# Designing a minibinder for the helical face of a plasmid stabilization protein

## The chemical problem of the site

The surface considered here mixes two kinds of chemistry. Oily and aromatic side chains offer places to bury a binder's own greasy groups, yet they sit among many acidic residues, with a few basic ones at the edge. A binder must therefore cover hydrophobic patches without placing negative charge beside negative charge. The target is the plasmid stabilization protein from Chryseobacterium, of which the sequence shown may be a single domain. The binder is a small helical protein of 76 residues.

All structures and outcomes described here are computed, and experiments would be needed to confirm any of them.

Target sequence: MRIIFSEIASRSYEDIIEFLSRNWTEKEISLFIDEAEKVAEKLKKGKFNLYQKYSHNVRSALIGKKHVRMFFRKESEDLIKVLLFFDMRQDPQKLLDLLS

Starting binder sequence: GEYSFPIYNLLKFYAKQEVRLGFAARRRAAARGLPPPPFKIGDAAAIYEDPSALDRFEGPDRELVREAYERVLAEQ

A model of the two together, with the target as the first chain:
């Protein structure tokens, strides 16, 4: 299974880490980074169906003390694209706009 | 741009080093009674395209980031 990251996914990842740095410890942020890696590794092994369904071909993993969802789409039988990291405390309309 | 999984590994490692350095800078400021400095993660994709950006790291940190960069290249 090949994994790619969209530009939006990379930018949202960086923005979330910057935001978390204001209130979280270094260890807590390091654990968030590790959690994102573990999801990517499971997806590389083809474990797409383990994750909560968002829409037909989009699933998500809950990470970062249940604050952040990592969204990904199955593009083909051998390709998954990571779409977005989203802090679920934000306006849900923003999530819909970013995934539309 | 889209990023492959090897580039994501560089983003992960780079993010961890930036986080470590940012917290070290906060500890130094606190020891001097100063407000915390701004905290920002750099663009790891730019490092993948132009590794001279690794020169912003100093001492042992530069070597750690370079090793991570070389691992990503070997996974290509």
């Amino acid at each position: 299974m090949r994994i790619i990251f969209s530009e939006i996914a990379s930018r949202s990842y960086e923005d979330i880490i910057e935001f978390l740095s204001r209130n979280w410890t270094e260890k807590e942020i390091s654990l968030f980074i590790d959690e994102a890696e573990k999801v990517a590794e499971k997806l590389k092994k083809g474990k797409f169906n383990l994750y909560q369904k968002y829409s037909h071909n989009v699933r998500s993993a809950l990470i970062g003390k249940k604050h952040v969802r990592m969204f990904f789409r199955k593009e083909s039988e051998d390709l998954i694209k990571v779409l977005l990291f989203f802090d679920m405390r934000q306006d849900p309309q923003k999530l819909l706009d970013l995934l539309s | 741009g889209e990023y492959s999984f090897p580039i994501y590994n560089l983003l992960k490692f780079y993010a961890k080093q930036e986080v470590r350095l940012g917290f070290a800078a906060r500890r130094r400021a606190a020891a001097r009674g100063l407000p915390p400095p701004p905290f920002k993660i750099g663009d790891a994709a730019a490092i993948y395209e132009d590794p001279s950006a690794l020169d912003r790291f100093e001492g042992p940190d530069r070597e750690l980031v370079r090793e991570a960069y070389e691992r990503v290249l070997a996974e290509q």

The binder's first helix lies along the target's helices, while the short segment before it runs beside a target strand. Each variant below is compared with the parent sequence, meaning the best design reached so far.

## The middle of helix 1 and the N-terminal segment

The first variant places glycine in place of Lys16 and histidine in place of Lys40. In the parent sequence, the binder's Lys16 lies against the target's Ser30 and Ile33 and forms a salt bridge with its Asp34; Lys40, in a loop, only grazes the target's Glu18. The calculation strongly disfavors this pair, and the parent sequence is retained. The model settles on no reliable arrangement, so new contacts cannot be read. Glycine has no side chain to answer the charge of Asp34, which probably contributes.

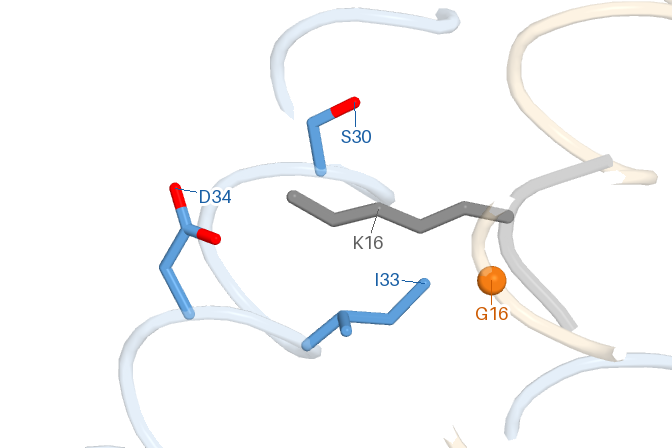
Close-up of glycine in place of Lys16, with the old side chain gray, the new one orange and the target's Ser30, Ile33 and Asp34 blue. Here and below, any dashes link polar atoms that lie close in one sampled model; the description keeps to bonds found in a majority of the models.

The next variant combines tyrosine in place of Phe5, phenylalanine in place of Tyr8 and glutamate in place of Arg71. The binder's Phe5 covers the target's Ile3, Ala40, Glu41 and Lys44, and its backbone bonds to that of Ile3. Tyr8 touches the target's Phe5, Glu37 and Ala40, whereas Arg71 has no lasting contact. Together the substitutions are predicted to be severely damaging, and the parent sequence stands. The binding pose becomes uncertain, and the parent's contacts do not show which change is responsible.

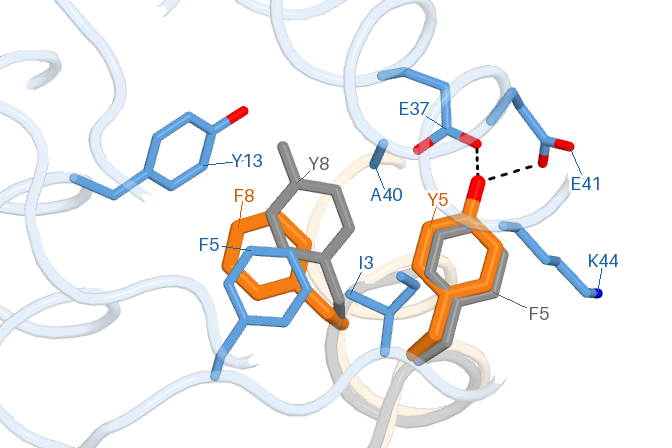
Close-up of tyrosine in place of Phe5 and phenylalanine in place of Tyr8, with the target's Ile3, Phe5, Tyr13, Glu37, Ala40, Glu41 and Lys44.

Arginine in place of Glu2 and glutamine in place of Tyr3 change the segment before the helix. Glu2 forms a salt bridge with the target's Lys81; Tyr3 rests on the target's Phe5 and Ser10 and shares a backbone hydrogen bond with Phe5. This is a poorer predicted binder, and it is not carried forward. Its pose is unreliable, but arginine would plausibly repel Lys81 where glutamate attracts it.

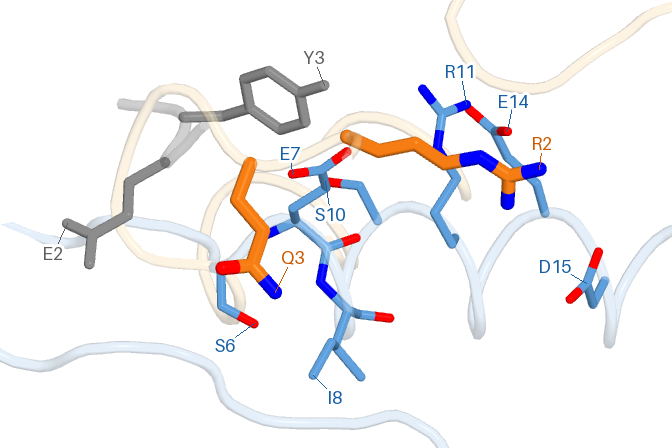
Close-up of glutamine in place of Tyr3 and arginine in place of Glu2, laid onto the earlier design's pose, with the target's Ser6, Glu7, Ile8, Ser10, Arg11, Glu14 and Asp15.

## Helix 1 and the loop before helix 2

Here leucine stands in place of Tyr8, isoleucine in place of Val19 and glycine in place of Phe39. Tyr8 meets the target's Phe5, Glu37 and Ala40; Val19 lies against Ile29, and Phe39 covers Ser21. The combination is predicted to be highly damaging, leaving the parent sequence unchanged. No dependable pose emerges. Two aromatic rings disappear at once, a likely loss of contact surface, though their separate effects are unknown.

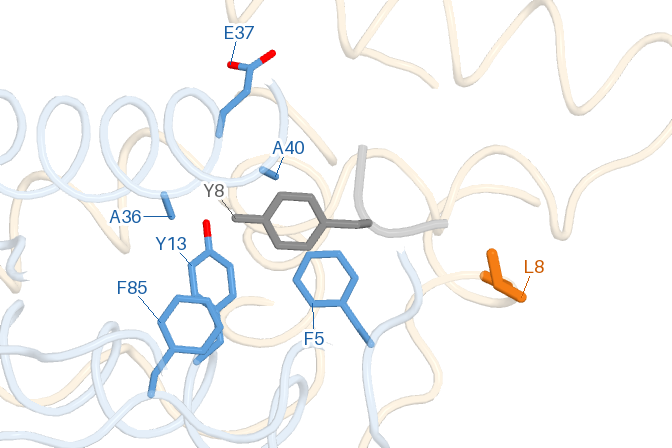
Close-up of leucine in place of Tyr8, laid onto the earlier design's pose, with the target's Phe5, Tyr13, Ala36, Glu37, Ala40 and Phe85.

Tyrosine in place of Lys16, histidine in place of Arg26 and leucine in place of Phe39 are tested together. Lys16 pairs with the target's Asp34, Arg26 hydrogen-bonds to both the side chain and the backbone of Ser21, and Phe39 touches that same serine. The variant is a far poorer predicted binder, so the parent sequence remains in use. With the new placement unclear, the safest inference is that tyrosine cannot replace the positive charge facing Asp34.

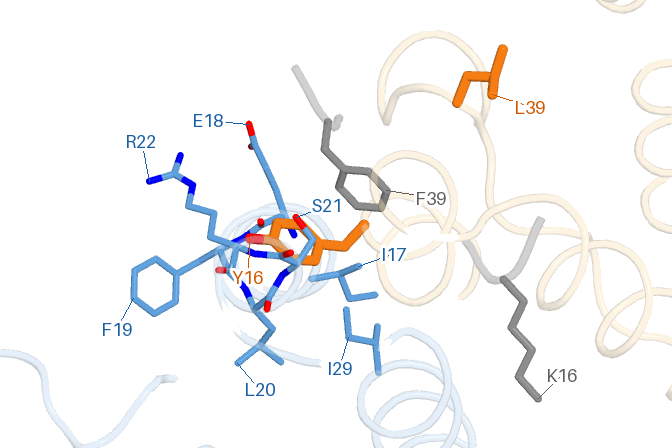
Close-up of tyrosine in place of Lys16 and leucine in place of Phe39, laid onto the earlier design's pose, with the target's Ile17, Glu18, Phe19, Leu20, Ser21, Arg22 and Ile29.

In another variant, arginine replaces Tyr3 and phenylalanine replaces Tyr8. Tyr3 contacts the target's Phe5 and Ser10, with a backbone hydrogen bond to Phe5; Tyr8 lies over Phe5, Glu37 and Ala40. The calculation finds these changes essentially harmless, with no clear gain, and the parent sequence is kept. Arg3 loses lasting contact, yet Phe8 touches the same three target residues as Tyr8 did. The aromatic ring, rather than the hydroxyl, therefore seems to account for that contact.

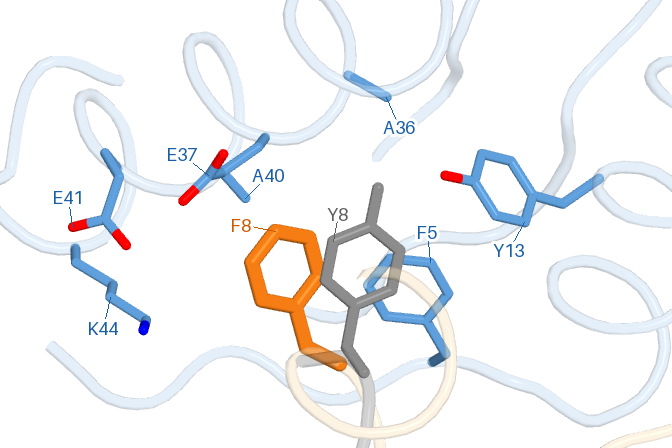
Close-up of phenylalanine in place of Tyr8, with the target's Phe5, Tyr13, Ala36, Glu37, Ala40, Glu41 and Lys44.

## Outward positions and the far end of helix 1

Glutamine in place of Ile7 and glutamate in place of Ala30 alter two helix 1 positions with no lasting target contact. Even so, the pair is predicted to be harmful, and the parent sequence is unchanged. The pose is no longer reliable. Nothing in the parent's contacts explains this result.

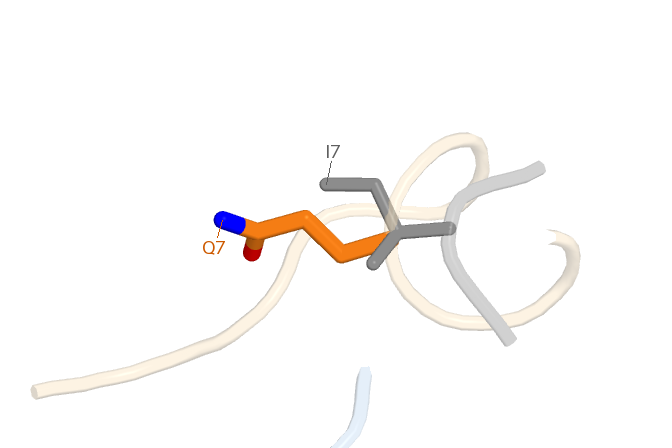
Close-up of glutamine in place of Ile7, where no target residue is close enough to be drawn.

The following variant has isoleucine in place of Tyr8, isoleucine in place of Lys12 and arginine in place of Phe23. Tyr8 touches the target's Phe5, Glu37 and Ala40. Lys12 lies against Ile33 and forms a salt bridge with Glu37, while Phe23 covers Thr25, Glu26 and Ile29. The set is strongly disfavored by the calculation and goes no further. Its pose is uncertain, but isoleucine at position 12 removes the charge that answers Glu37, a probable part of the cost.

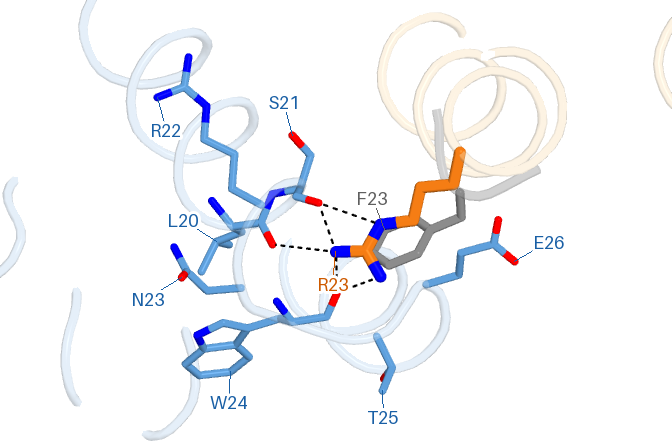
Close-up of arginine in place of Phe23, with the target's Leu20, Ser21, Arg22, Asn23, Trp24, Thr25 and Glu26.

## The strand edge and the ends of the interface

Tryptophan in place of Ser4, tyrosine in place of Phe39 and asparagine in place of Gly42 come next. Ser4 lightly touches the target's Ile3 and Ile4, Phe39 covers Ser21, and Gly42 skims Glu14. This variant is predicted to be very damaging, and the parent sequence persists. New contacts cannot be assigned. Tryptophan is much larger than serine and may not fit beside the strand, although the other changes could matter too.

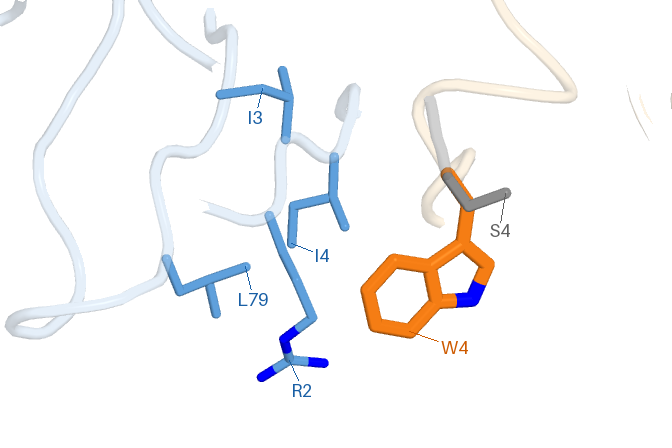
Close-up of tryptophan in place of Ser4, with the target's Arg2, Ile3, Ile4 and Leu79.

A further variant carries glycine in place of Ser4, glutamate in place of Leu11 and glutamine in place of Arg26. Ser4 lies near the target's Ile3 and Ile4, Leu11 makes slight contact with Ser10, and Arg26 hydrogen-bonds to the side chain and backbone of Ser21. It is a much poorer predicted binder, and the parent sequence is retained. The arrangement is unresolved; adding a negative charge and removing a positive one probably suits this acidic surface badly.

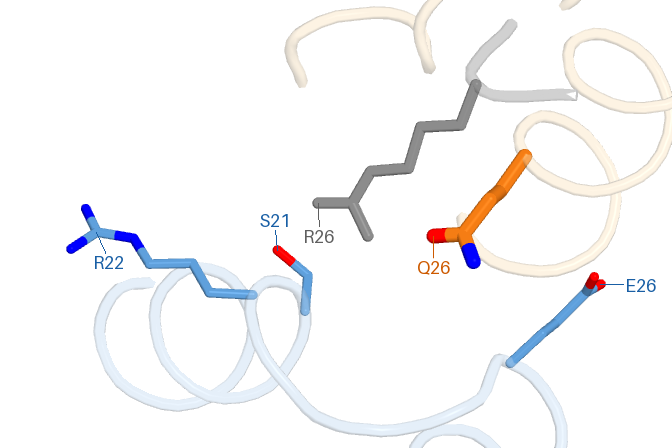
Close-up of glutamine in place of Arg26, laid onto the earlier design's pose, with the target's Ser21, Arg22 and Glu26.

Glutamate in place of Tyr8 is paired with methionine in place of Phe23. Tyr8 meets the target's Phe5, Glu37 and Ala40, and Phe23 meets Thr25, Glu26 and Ile29. The calculation disfavors the pair, though less severely than many others, and the parent sequence stays. The pose is not dependable. Glutamate at position 8 would probably be repelled by the target's Glu37.

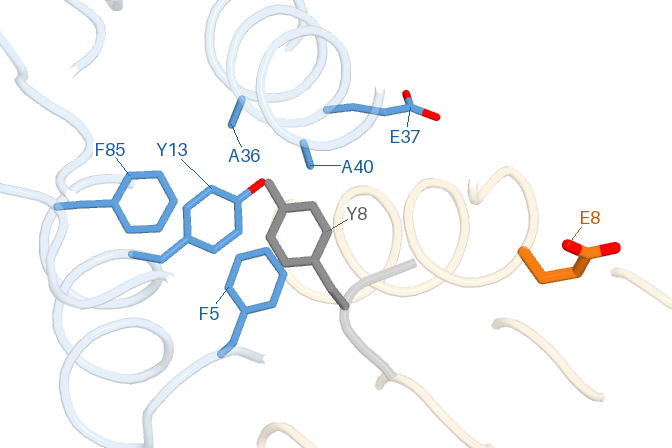
Close-up of glutamate in place of Tyr8, laid onto the earlier design's pose, with the target's Phe5, Tyr13, Ala36, Glu37, Ala40 and Phe85.

Tyrosine in place of Phe23 and aspartate in place of Ile41 test both ends of the contact. Phe23 covers the target's Thr25, Glu26 and Ile29, while Ile41, in helix 2, lies against Ile17. The substitutions are predicted to be severely harmful and are set aside. With no trustworthy pose, the likeliest reason is that aspartate puts a charge where isoleucine met a greasy partner.

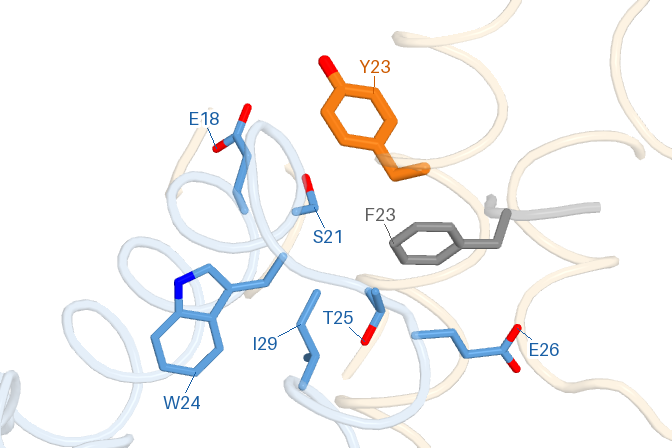
Close-up of tyrosine in place of Phe23, laid onto the earlier design's pose, with the target's Glu18, Ser21, Trp24, Thr25, Glu26 and Ile29.

## Helix 1 against Glu37 and its neighbors

Tyrosine in place of Lys12 and arginine in place of Val19 alter two contacting positions. Lys12 pairs with the target's Glu37 and touches Ile33; Val19 rests against Ile29. The variant is predicted to be strongly damaging, and the parent sequence continues unchanged. Its contacts cannot be read reliably, but tyrosine lacks the positive charge that lysine offers Glu37.

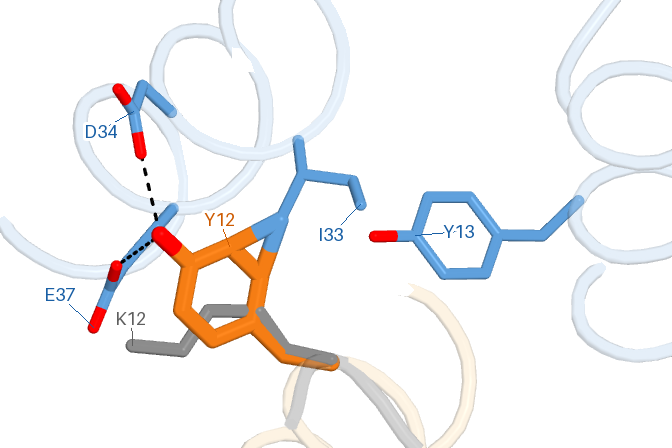
Close-up of tyrosine in place of Lys12, with the target's Tyr13, Ile33, Asp34 and Glu37.

Isoleucine in place of Tyr3, tyrosine in place of Phe5 and phenylalanine in place of Tyr8 are then combined. Tyr3 contacts the target's Phe5 and Ser10, Phe5 covers Ile3, Ala40, Glu41 and Lys44, and Tyr8 meets Phe5, Glu37 and Ala40. This is a far better predicted binder, and it becomes the new parent sequence. Ile3 keeps the backbone bond to the target's Phe5, Tyr5 gains a hydrogen bond to Glu37, and Phe8 also reaches Tyr13 and Ala36. The new polar contact probably helps, but the gain belongs to the combination.

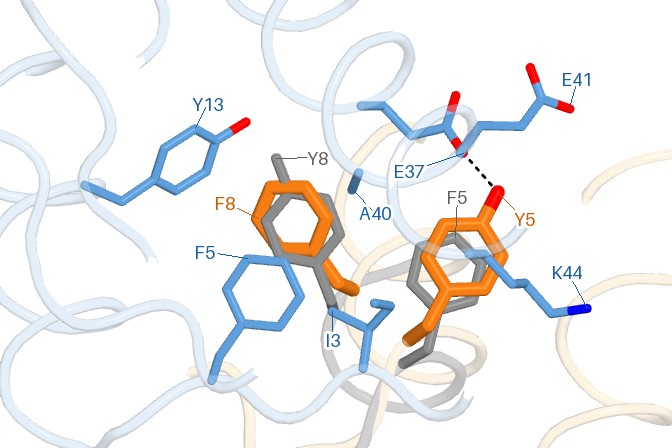
Close-up of tyrosine in place of Phe5 and phenylalanine in place of Tyr8, with the target's Ile3, Phe5, Tyr13, Glu37, Ala40, Glu41 and Lys44.

From this new parent sequence, proline replaces Asn9, glutamine replaces Arg20 and leucine replaces Phe39. Asn9 now hydrogen-bonds to the target's Glu37, Arg20 only brushes Glu26, and Phe39 covers Ser21. The calculation strongly disfavors the trio, so the parent sequence is kept. Leu39 still touches Ser21, but Pro9 makes no lasting contact and Tyr5 loses its bond to Glu37. Proline fits poorly within a helix, a plausible source of the disturbance.

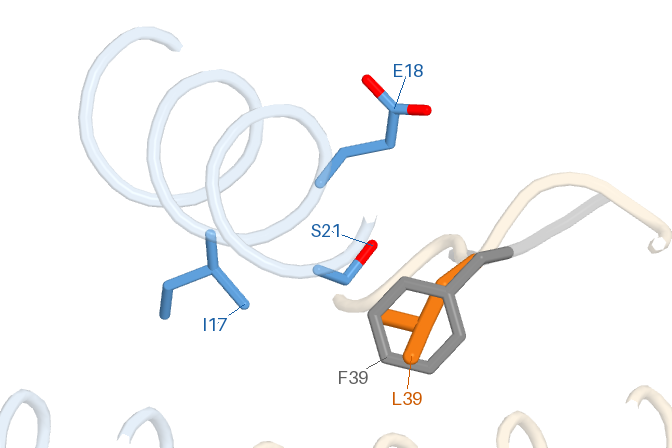
Close-up of leucine in place of Phe39, with the target's Ile17, Glu18 and Ser21.

Arginine in place of Lys12 is joined by phenylalanine in place of Glu18. The binder's Lys12 touches the target's Ile33 and pairs with Glu37; the binder's Glu18 has no lasting contact. The pair is predicted to be advantageous, and it is carried forward as the parent sequence. Arg12 stays against Ile33 and Glu37, although no salt bridge is seen. Phe18 newly covers the target's Ile17, Glu18 and Ser21, while Tyr5 moves its hydrogen bond from Glu37 to Glu41. Exchanging an idle negative charge for an aromatic contact is a likely benefit, though the two effects are not separated.

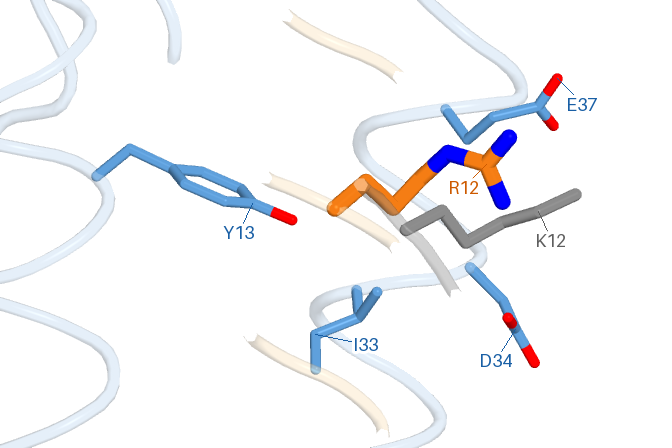
Close-up of arginine in place of Lys12, with the target's Tyr13, Ile33, Asp34 and Glu37.

## What this site asks of a binder

The last parent sequence is the best overall, and a far better predicted binder than the starting design.

Final binder sequence: GEISYPIFNLLRFYAKQFVRLGFAARRRAAARGLPPPPFKIGDAAAIYEDPSALDRFEGPDRELVREAYERVLAEQ

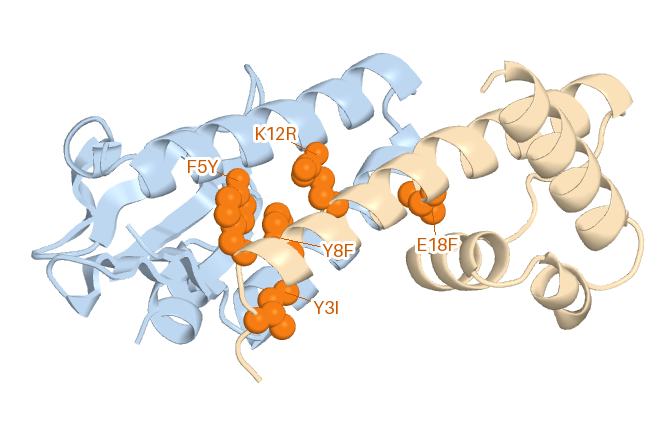
The whole final complex, with the target pale blue, the binder pale orange and the side chains that differ from the start shown as orange spheres.

The predictions favor a binder whose first helix carries most of the interface. Near its start, position 5 suits tyrosine, which combines a ring with a hydrogen bond to the target's acidic residues, and position 8 suits an aromatic residue against the target's Phe5 and Tyr13. Leucine, isoleucine and glutamate at position 8 occur only in disfavored combinations. Position 3 is more permissive: isoleucine belongs to a favored set, and arginine to a neutral one.

Farther along, positions 12 and 16 call for positive side chains facing the target's Glu37 and Asp34; every uncharged replacement tried there belongs to a disfavored variant. Positions 18 and 23 favor phenylalanine, the first over Ile17, Glu18 and Ser21, the second near Thr25, Glu26 and Ile29. Arg26 is worth keeping for its hydrogen bond to the backbone of Ser21, as are Glu2 for Lys81 and Ile41 for Ile17.

What to avoid is added negative charge facing the acidic helices, lost positive charge at positions 12 and 16, and proline within helix 1. Most of these lessons come from substitutions made together, so they are best taken as guidance for the next design, not as proof about any single residue.